The binder covers a patch of hydroxymethylglutaryl-CoA reductase from Chloroflexota made up of the greasy N-terminal segment, the helix that follows it, and two glycine-containing loops with their neighbouring strands. It is a 66-residue minibinder that lays two helices across this surface.

Target sequence: MISVPGFLLRRLYVNGSLKNATGGFEFELRNSLGSGYSQKVWPLKVDGDELQATGSYFIVDGKETAFSEVSPDNTFSLEVNKTITIWIDGVALEPGVHTIEMGFDVPGIGTMRFDFTDEVGDE

Starting binder sequence: NNPNETPAEQRARRKRQLLHFLGQLIRKIRRVRRQIAASRNPAYLRIYLVNALIMKRAVKRELKLQ

Predicted complex (target, then binder):
Amino acid sequence: MISVPGFLLRRLYVNGSLKNATGGFEFELRNSLGSGYSQKVWPLKVDGDELQATGSYFIVDGKETAFSEVSPDNTFSLEVNKTITIWIDGVALEPGVHTIEMGFDVPGIGTMRFDFTDEVGDE
Amino acid sequence: NNPNETPAEQRARRKRQLLHFLGQLIRKIRRVRRQIAASRNPAYLRIYLVNALIMKRAVKRELKLQ
Repeated sequence: MISVPGFLLRRLYVNGSLKNATGGFEFELRNSLGSGYSQKVWPLKVDGDELQATGSYFIVDGKETAFSEVSPDNTFSLEVNKTITIWIDGVALEPGVHTIEMGFDVPGIGTMRFDFTDEVGDE
Repeated sequence: NNPNETPAEQRARRKRQLLHFLGQLIRKIRRVRRQIAASRNPAYLRIYLVNALIMKRAVKRELKLQ
């Protein structure tokens, strides 16, 4: 069993991208690690509180995919240098510093988990 | 993260972590290659090998940035 260093995975997060949007919040990932695919995306944690997967989405090139739709039979491909917007419906963040934790399963490697901390402005 | 850590100390610590992880990957890749050679049905061992090689490339790239 191999454990991927968290600081390497944290490089996926686009600094400064955490923000509120109409009806929820969002942030961006940019895949700088290499092409792969995921067969399960774990629910996000916001400041330690786990969110429901049904309200969380990937947006790539304008196409939405719910976290709950990702399965061994419907994998989510992570293309190199693509920007992926993570959109969370129905949850607004208070202004200030927040820590987001994310995880996903990659066949042959296992569950890859990381967190990042960033600030949400008053606006 | 160590709040008393200088930027140079942080780079050194991360480099050590990357080298340790790289060593684990190299050993795992060697083991998987032996398993593939001995397997009657190596299909998903090959999938694991491809993913491990991609990660090894990413680690080597990160080491160049340190």

All structures and binding outcomes here come from computation, not measurement. At the start, binder helix 1 runs along target Ile2 to Phe7, while helix 2 reaches the target loops around Gly34 and Pro107, as well as Leu8 and Arg11. Each mutant is made from, and ranked against, the best design so far, called the working design.

## Mutant 1: Y48F

Binder Tyr48, in helix 2, rests against target Gly108. With Y48F, the binder is predicted to hold the target about as firmly, so the working design is unchanged. Phe48 keeps that contact, and binder Ile47 now meets target Tyr37. The hydroxyl apparently contributes little.

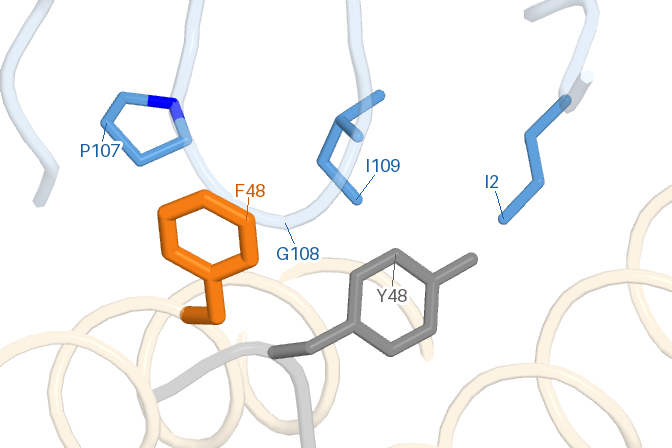
Y48F, with the old side chain in gray, the new one in orange, and target Ile2, Pro107, Gly108 and Ile109 in blue. Only one of the repeated predictions is pictured each time, with dashes for its possible hydrogen bonds; a bond that most other predictions lack is treated as absent in the text.

## Mutant 2: F21H/R61H

Binder Phe21, in helix 1, covers target Ile2 through Pro5, and Arg61, in helix 2, hydrogen-bonds to the backbone of target Ser32. In the prediction, F21H/R61H seems to hurt binding, and it is dropped. The mutant cannot be placed reliably on the target, so there are no contacts to explain the loss or assign it to either mutation.

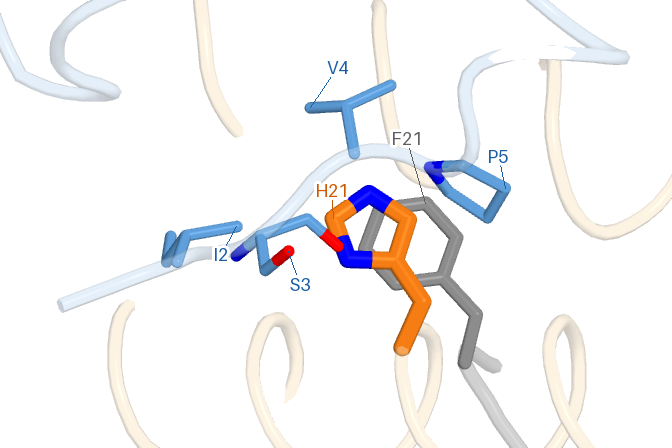
F21H beside target Ile2, Ser3, Val4 and Pro5.

## Mutant 3: R14A

Binder Arg14, in helix 1, lies against target Phe7, close to the like charge of target Arg10. R14A seems to diminish predicted affinity, so arginine stays. The modelled binding position becomes uncertain. Possibly a long side chain covering Phe7 is worth more than relief from charge repulsion.

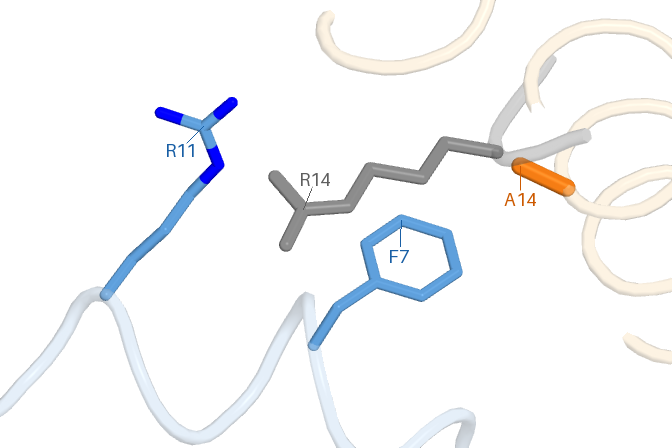
R14A near target Phe7 and Arg11.

## Mutant 4: Y48E

This mutation replaces binder Tyr48, which touches target Gly108, with an acidic residue. The model says Y48E greatly strengthens the interface, and it enters the working design. Glu48 contacts both Pro107 and Gly108. Elsewhere, binder Tyr44 reaches target Pro107, binder Phe21 reaches target Leu8, and binder Gln24 hydrogen-bonds to the target Ser3 backbone. No salt bridge appears, so the likely benefit is that a slimmer, flexible side chain lets both helices settle.

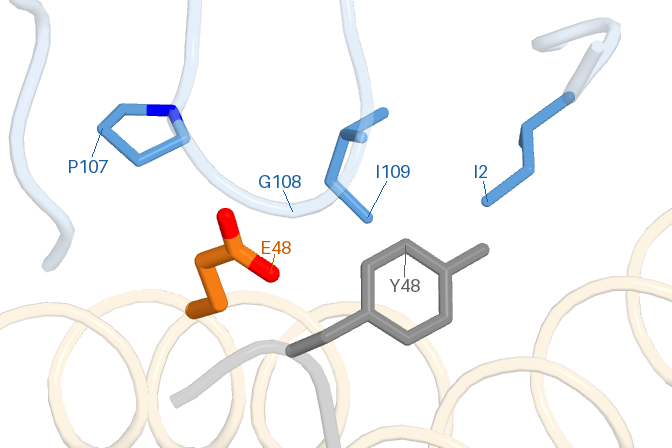
Y48E with target Ile2, Pro107, Gly108 and Ile109.

## Mutant 5: I54Y

Binder Ile54, in helix 2, sits over target Gly34 and Ser35. Relative to the working design, I54Y keeps computed affinity near baseline and is not adopted. Tyr54 touches the same residues, suggesting that this loop has room for a ring but no pocket to reward it.

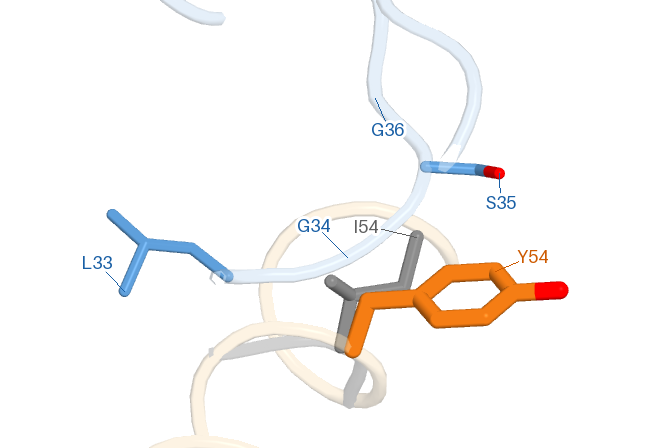
I54Y against the target stretch from Leu33 to Gly36.

## Mutant 6: R14Q/A52G

Binder Arg14 leans on target Phe7, while Ala52, in helix 2, only grazes target Ile109. With R14Q/A52G, the binder is expected to hold the target less firmly, and neither mutation is kept. Both new residues retain those contacts, but binder Phe21 loses target Leu8. Glycine may destabilize the helix, or glutamine may cover Phe7 less well; this pair cannot separate the two.

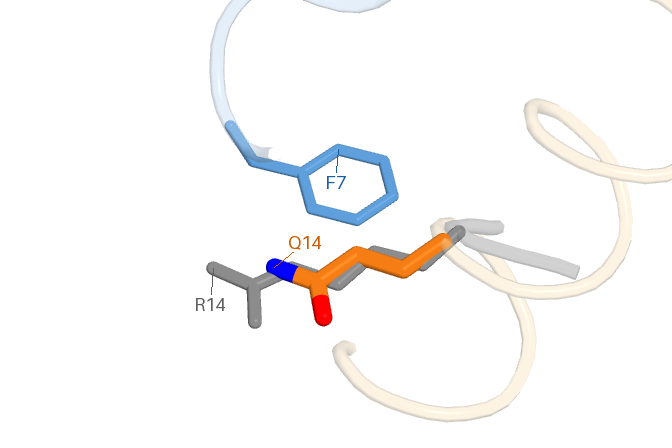
R14Q next to target Phe7.

## Mutant 7: R61K

Binder Arg61 donates a hydrogen bond to the backbone of target Ser32. R61K seems not to matter for predicted binding, and arginine remains. Lys61 finds no lasting partner on the target, which suggests that this hydrogen bond is dispensable.

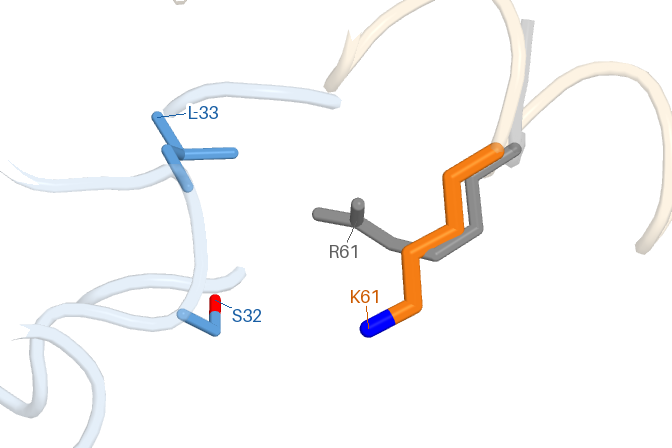
R61K near target Ser32 and Leu33.

## Mutant 8: Q17Y

Binder Gln17, in helix 1, touches target Pro5 and Phe7. Q17Y appears to reduce modelled affinity and is set aside. Tyr17 keeps both contacts and adds hydrogen bonds to target Ser3, including its backbone, yet binder Phe21 loses target Leu8. Fitting the ring may shift helix 1 at a cost that the new bonds do not repay.

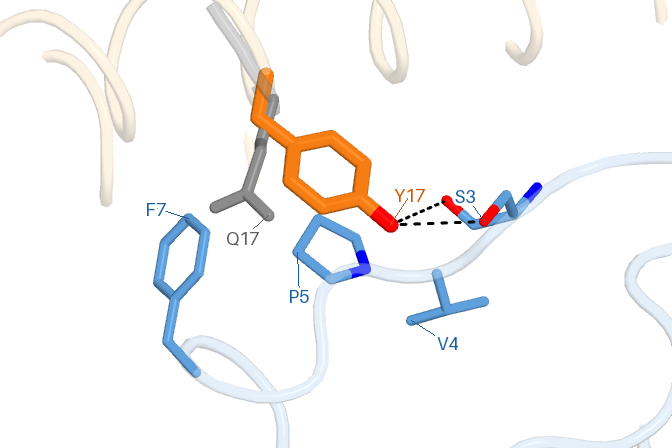
Q17Y alongside target Ser3, Val4, Pro5 and Phe7.

## Mutant 9: N51F

Binder Asn51, in helix 2, hydrogen-bonds to the backbones of target Tyr37 and Pro107 and touches Val106. According to the model, N51F severely weakens the interface, so it is discarded. Phe51 meets target Gly36 and Val106 but makes neither bond. Binder Met55 loses target Met112 and binder Arg61 loses Ser32, although binder Lys28 gains a bond to the Gly108 backbone. The ring probably covers polar backbone groups while leaving them without partners.

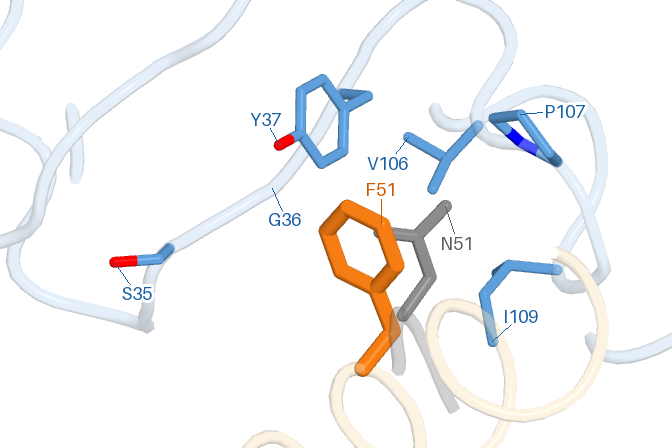
N51F among target Ser35, Gly36, Tyr37, Val106, Pro107 and Ile109.

## Mutant 10: F21Y/E62R

Binder Phe21 contacts target Ile2, Val4, Pro5 and Leu8. Binder Glu62, in helix 2, touches target Leu8 and forms a salt bridge with Arg11. Against the working design, F21Y/E62R sharply lowers predicted affinity and is not retained.

Tyr21 trades Leu8 for target Ser3, and Arg62 keeps Leu8 but puts a positive charge beside Arg11. Binder Gln24 loses its bonds to the target Met1 and Ser3 backbones, while binder Met55 gains target Val4. Charge repulsion and crowding of the N-terminal segment are both plausible causes, and neither is isolated.

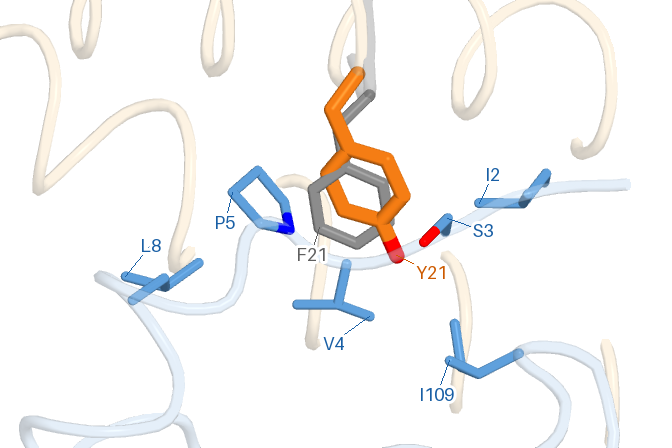
F21Y with target Ile2 through Pro5, Leu8 and Ile109.

## Mutant 11: N51H/I54T

Binder Asn51 bridges the target Tyr37 and Pro107 backbones, and binder Ile54 lies on target Gly34 and Ser35. With N51H/I54T, the modelled binder holds the target more firmly, and both mutations are carried forward. His51 preserves both hydrogen bonds while fitting against Gly36, Tyr37, Val106 and Pro107; Thr54 touches only Gly34. Histidine may help by combining a flat packing surface with polar nitrogens, but the gain belongs to the pair.

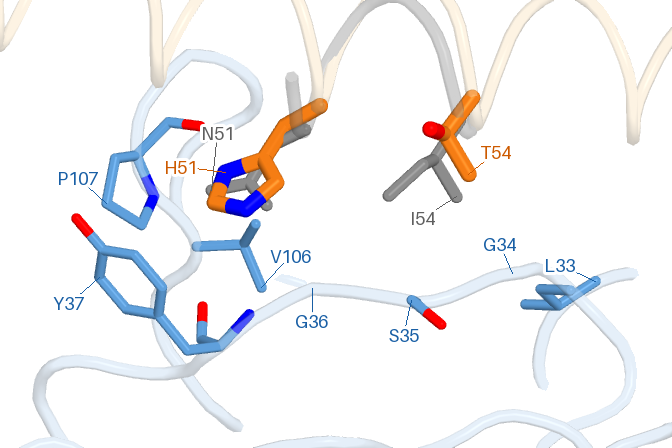
N51H/I54T with target Leu33 through Tyr37, Val106 and Pro107.

## Mutant 12: E48M

Binder Glu48 lies along target Pro107 and Gly108. E48M seems to make little difference to computed binding, so glutamate stays. Met48 makes the same contacts, though binder Phe21 loses target Leu8. That a neutral chain does as well supports the idea that shape matters more than charge here.

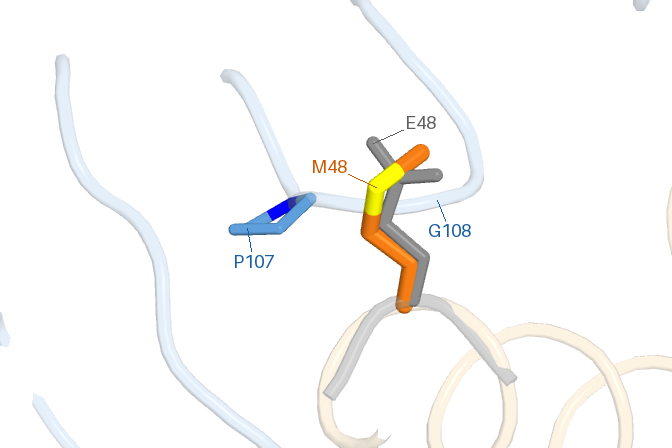
E48M beside target Pro107 and Gly108.

## Mutant 13: E62Y

Binder Glu62 now touches target Phe7, Leu8 and Arg11, pairing with the arginine's charge. E62Y is predicted to leave affinity intact, and the working design keeps glutamate. Tyr62 contacts the same residues without a salt bridge. Either the bridge is worth little or aromatic packing makes up for it.

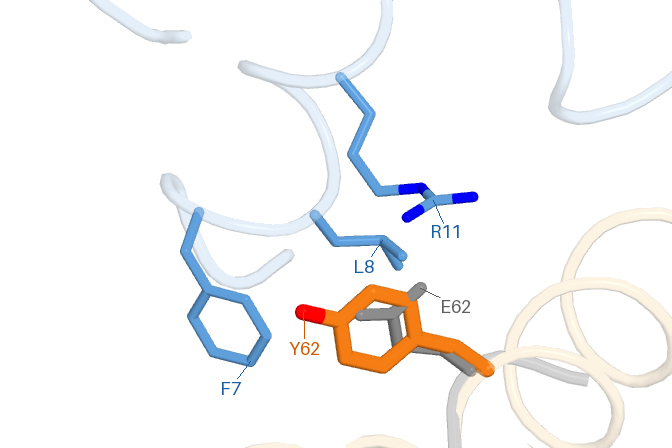
E62Y facing target Phe7, Leu8 and Arg11.

## Mutant 14: F21A

Binder Phe21 spans target Ile2 through Pro5 and reaches Leu8. The model says F21A strengthens the interface, and it joins the working design. Ala21 only brushes Ile2, Ser3 and Pro5, but other binder residues engage: Gln24 adds a hydrogen bond to target Ser3, Leu25 meets Ile2, and Met55 meets Val4. Binder Tyr44 loses a hydrogen bond to target Gln39, and binder Ala58 leaves Leu33. Despite its many contacts, the ring may have kept its neighbours from fitting closely.

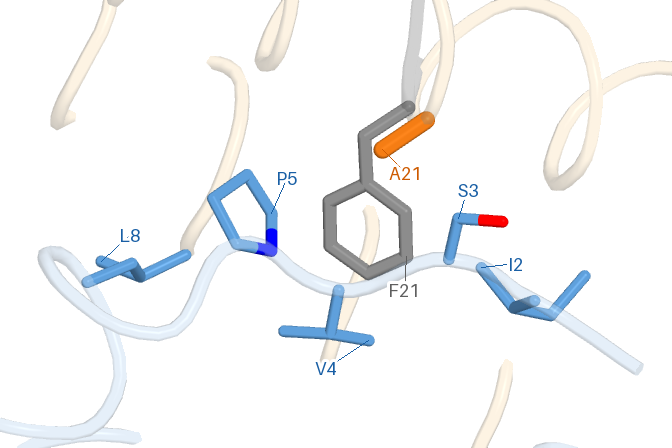
F21A opposite target Ile2 through Pro5 and Leu8.

## Mutant 15: T54Q

Binder Thr54 touches target Gly34. Compared with the working design, T54Q leaves expected affinity about level and is not taken up. Gln54 keeps Gly34 and adds a hydrogen bond to the target Ser35 backbone. That bond may only repay the cost of displacing water and ordering a flexible side chain.

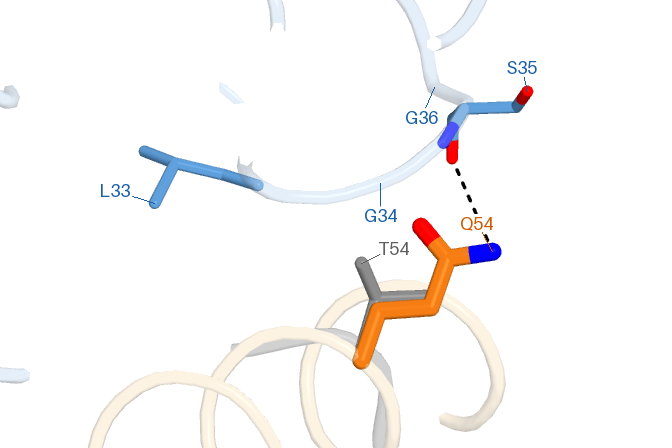
T54Q over target Leu33, Gly34, Ser35 and Gly36.

## Mutant 16: Q24V/T54M

Binder Gln24, in helix 1, touches target Ile2 and hydrogen-bonds to both backbone and side chain of Ser3; binder Thr54 sits on target Gly34. With Q24V/T54M, the predicted hold on the target is looser, and the pair is dropped.

Val24 keeps Ile2 but cannot make those bonds, while Met54 touches target Leu33 and Gly34. Binder Val59 gains target Leu8, and binder Gln17 loses Pro5. Since position 54 tolerates several other residues, the lost Ser3 bonds are the likelier cause, though Q24V is not tested alone.

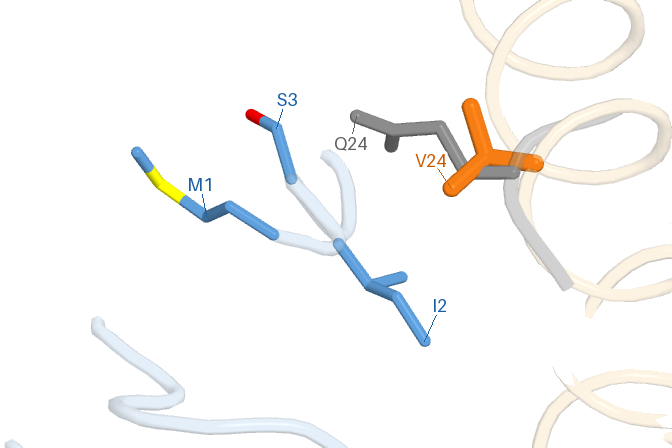
Q24V near target Met1, Ile2 and Ser3.

## Mutant 17: Q17M

Binder Gln17 rests on target Pro5 and Phe7. Q17M seems to preserve modelled affinity, and glutamine is retained. Met17 touches the same pair, suggesting that a flexible chain of this size suffices, polar or not.

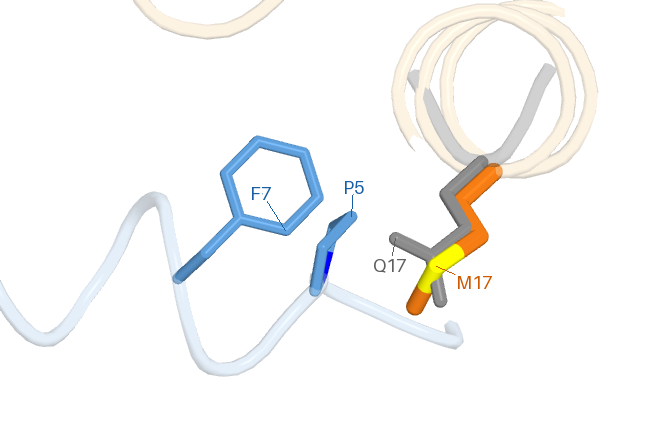
Q17M beside target Pro5 and Phe7.

## The final design and what the target favors

The best design of the series is mutant 14, which carries F21A/Y48E/N51H/I54T. Its interface is modelled with confidence, and it is predicted to bind far better than the start.

Final binder sequence: NNPNETPAEQRARRKRQLLHALGQLIRKIRRVRRQIAASRNPAYLRIELVHALTMKRAVKRELKLQ

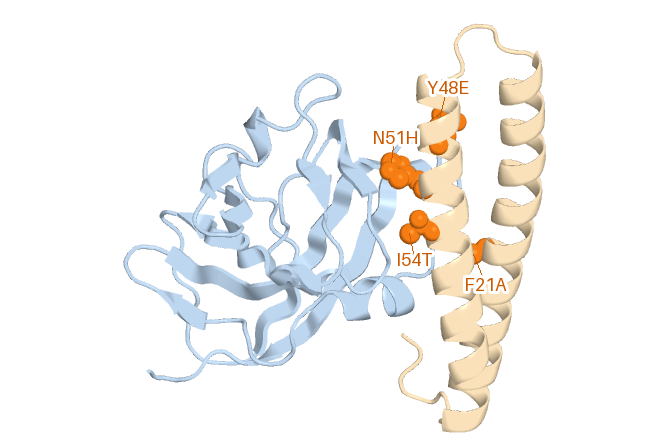
The final complex, with the target in pale blue, the binder in pale orange and the side chains that differ from the start as orange spheres.

On binder helix 2, the predictions favor a residue at 51 that can hydrogen-bond to the target Tyr37 and Pro107 backbones, with histidine, accompanied by Thr54, ranking best. At 48 they favor a flexible chain such as glutamate or methionine against target Pro107 and Gly108. Binder Met55 supplies hydrophobic contact with target Val4, Ile109 and Met112, though it is never varied. Position 62 accepts glutamate or tyrosine against the target helix, 54 is permissive, and 61 accepts lysine.

On helix 1, they favor a small residue at 21, with Gln24 bonding to target Ser3 and Leu25 and Lys28 lying against target Ile2. Target Phe7 appears well served by binder Arg14, Leu18, and glutamine or methionine at 17.

The predictions argue against phenylalanine at 51, aromatic rings at 48, tyrosine at 17 and alanine at 14. On the weaker evidence of paired mutations, they also discourage polar rings at 21, valine at 24, glycine at 52 and a positive charge at 62 facing target Arg11. Overall, they favor side chains that satisfy the target's exposed backbone and leave both helices room to lie close.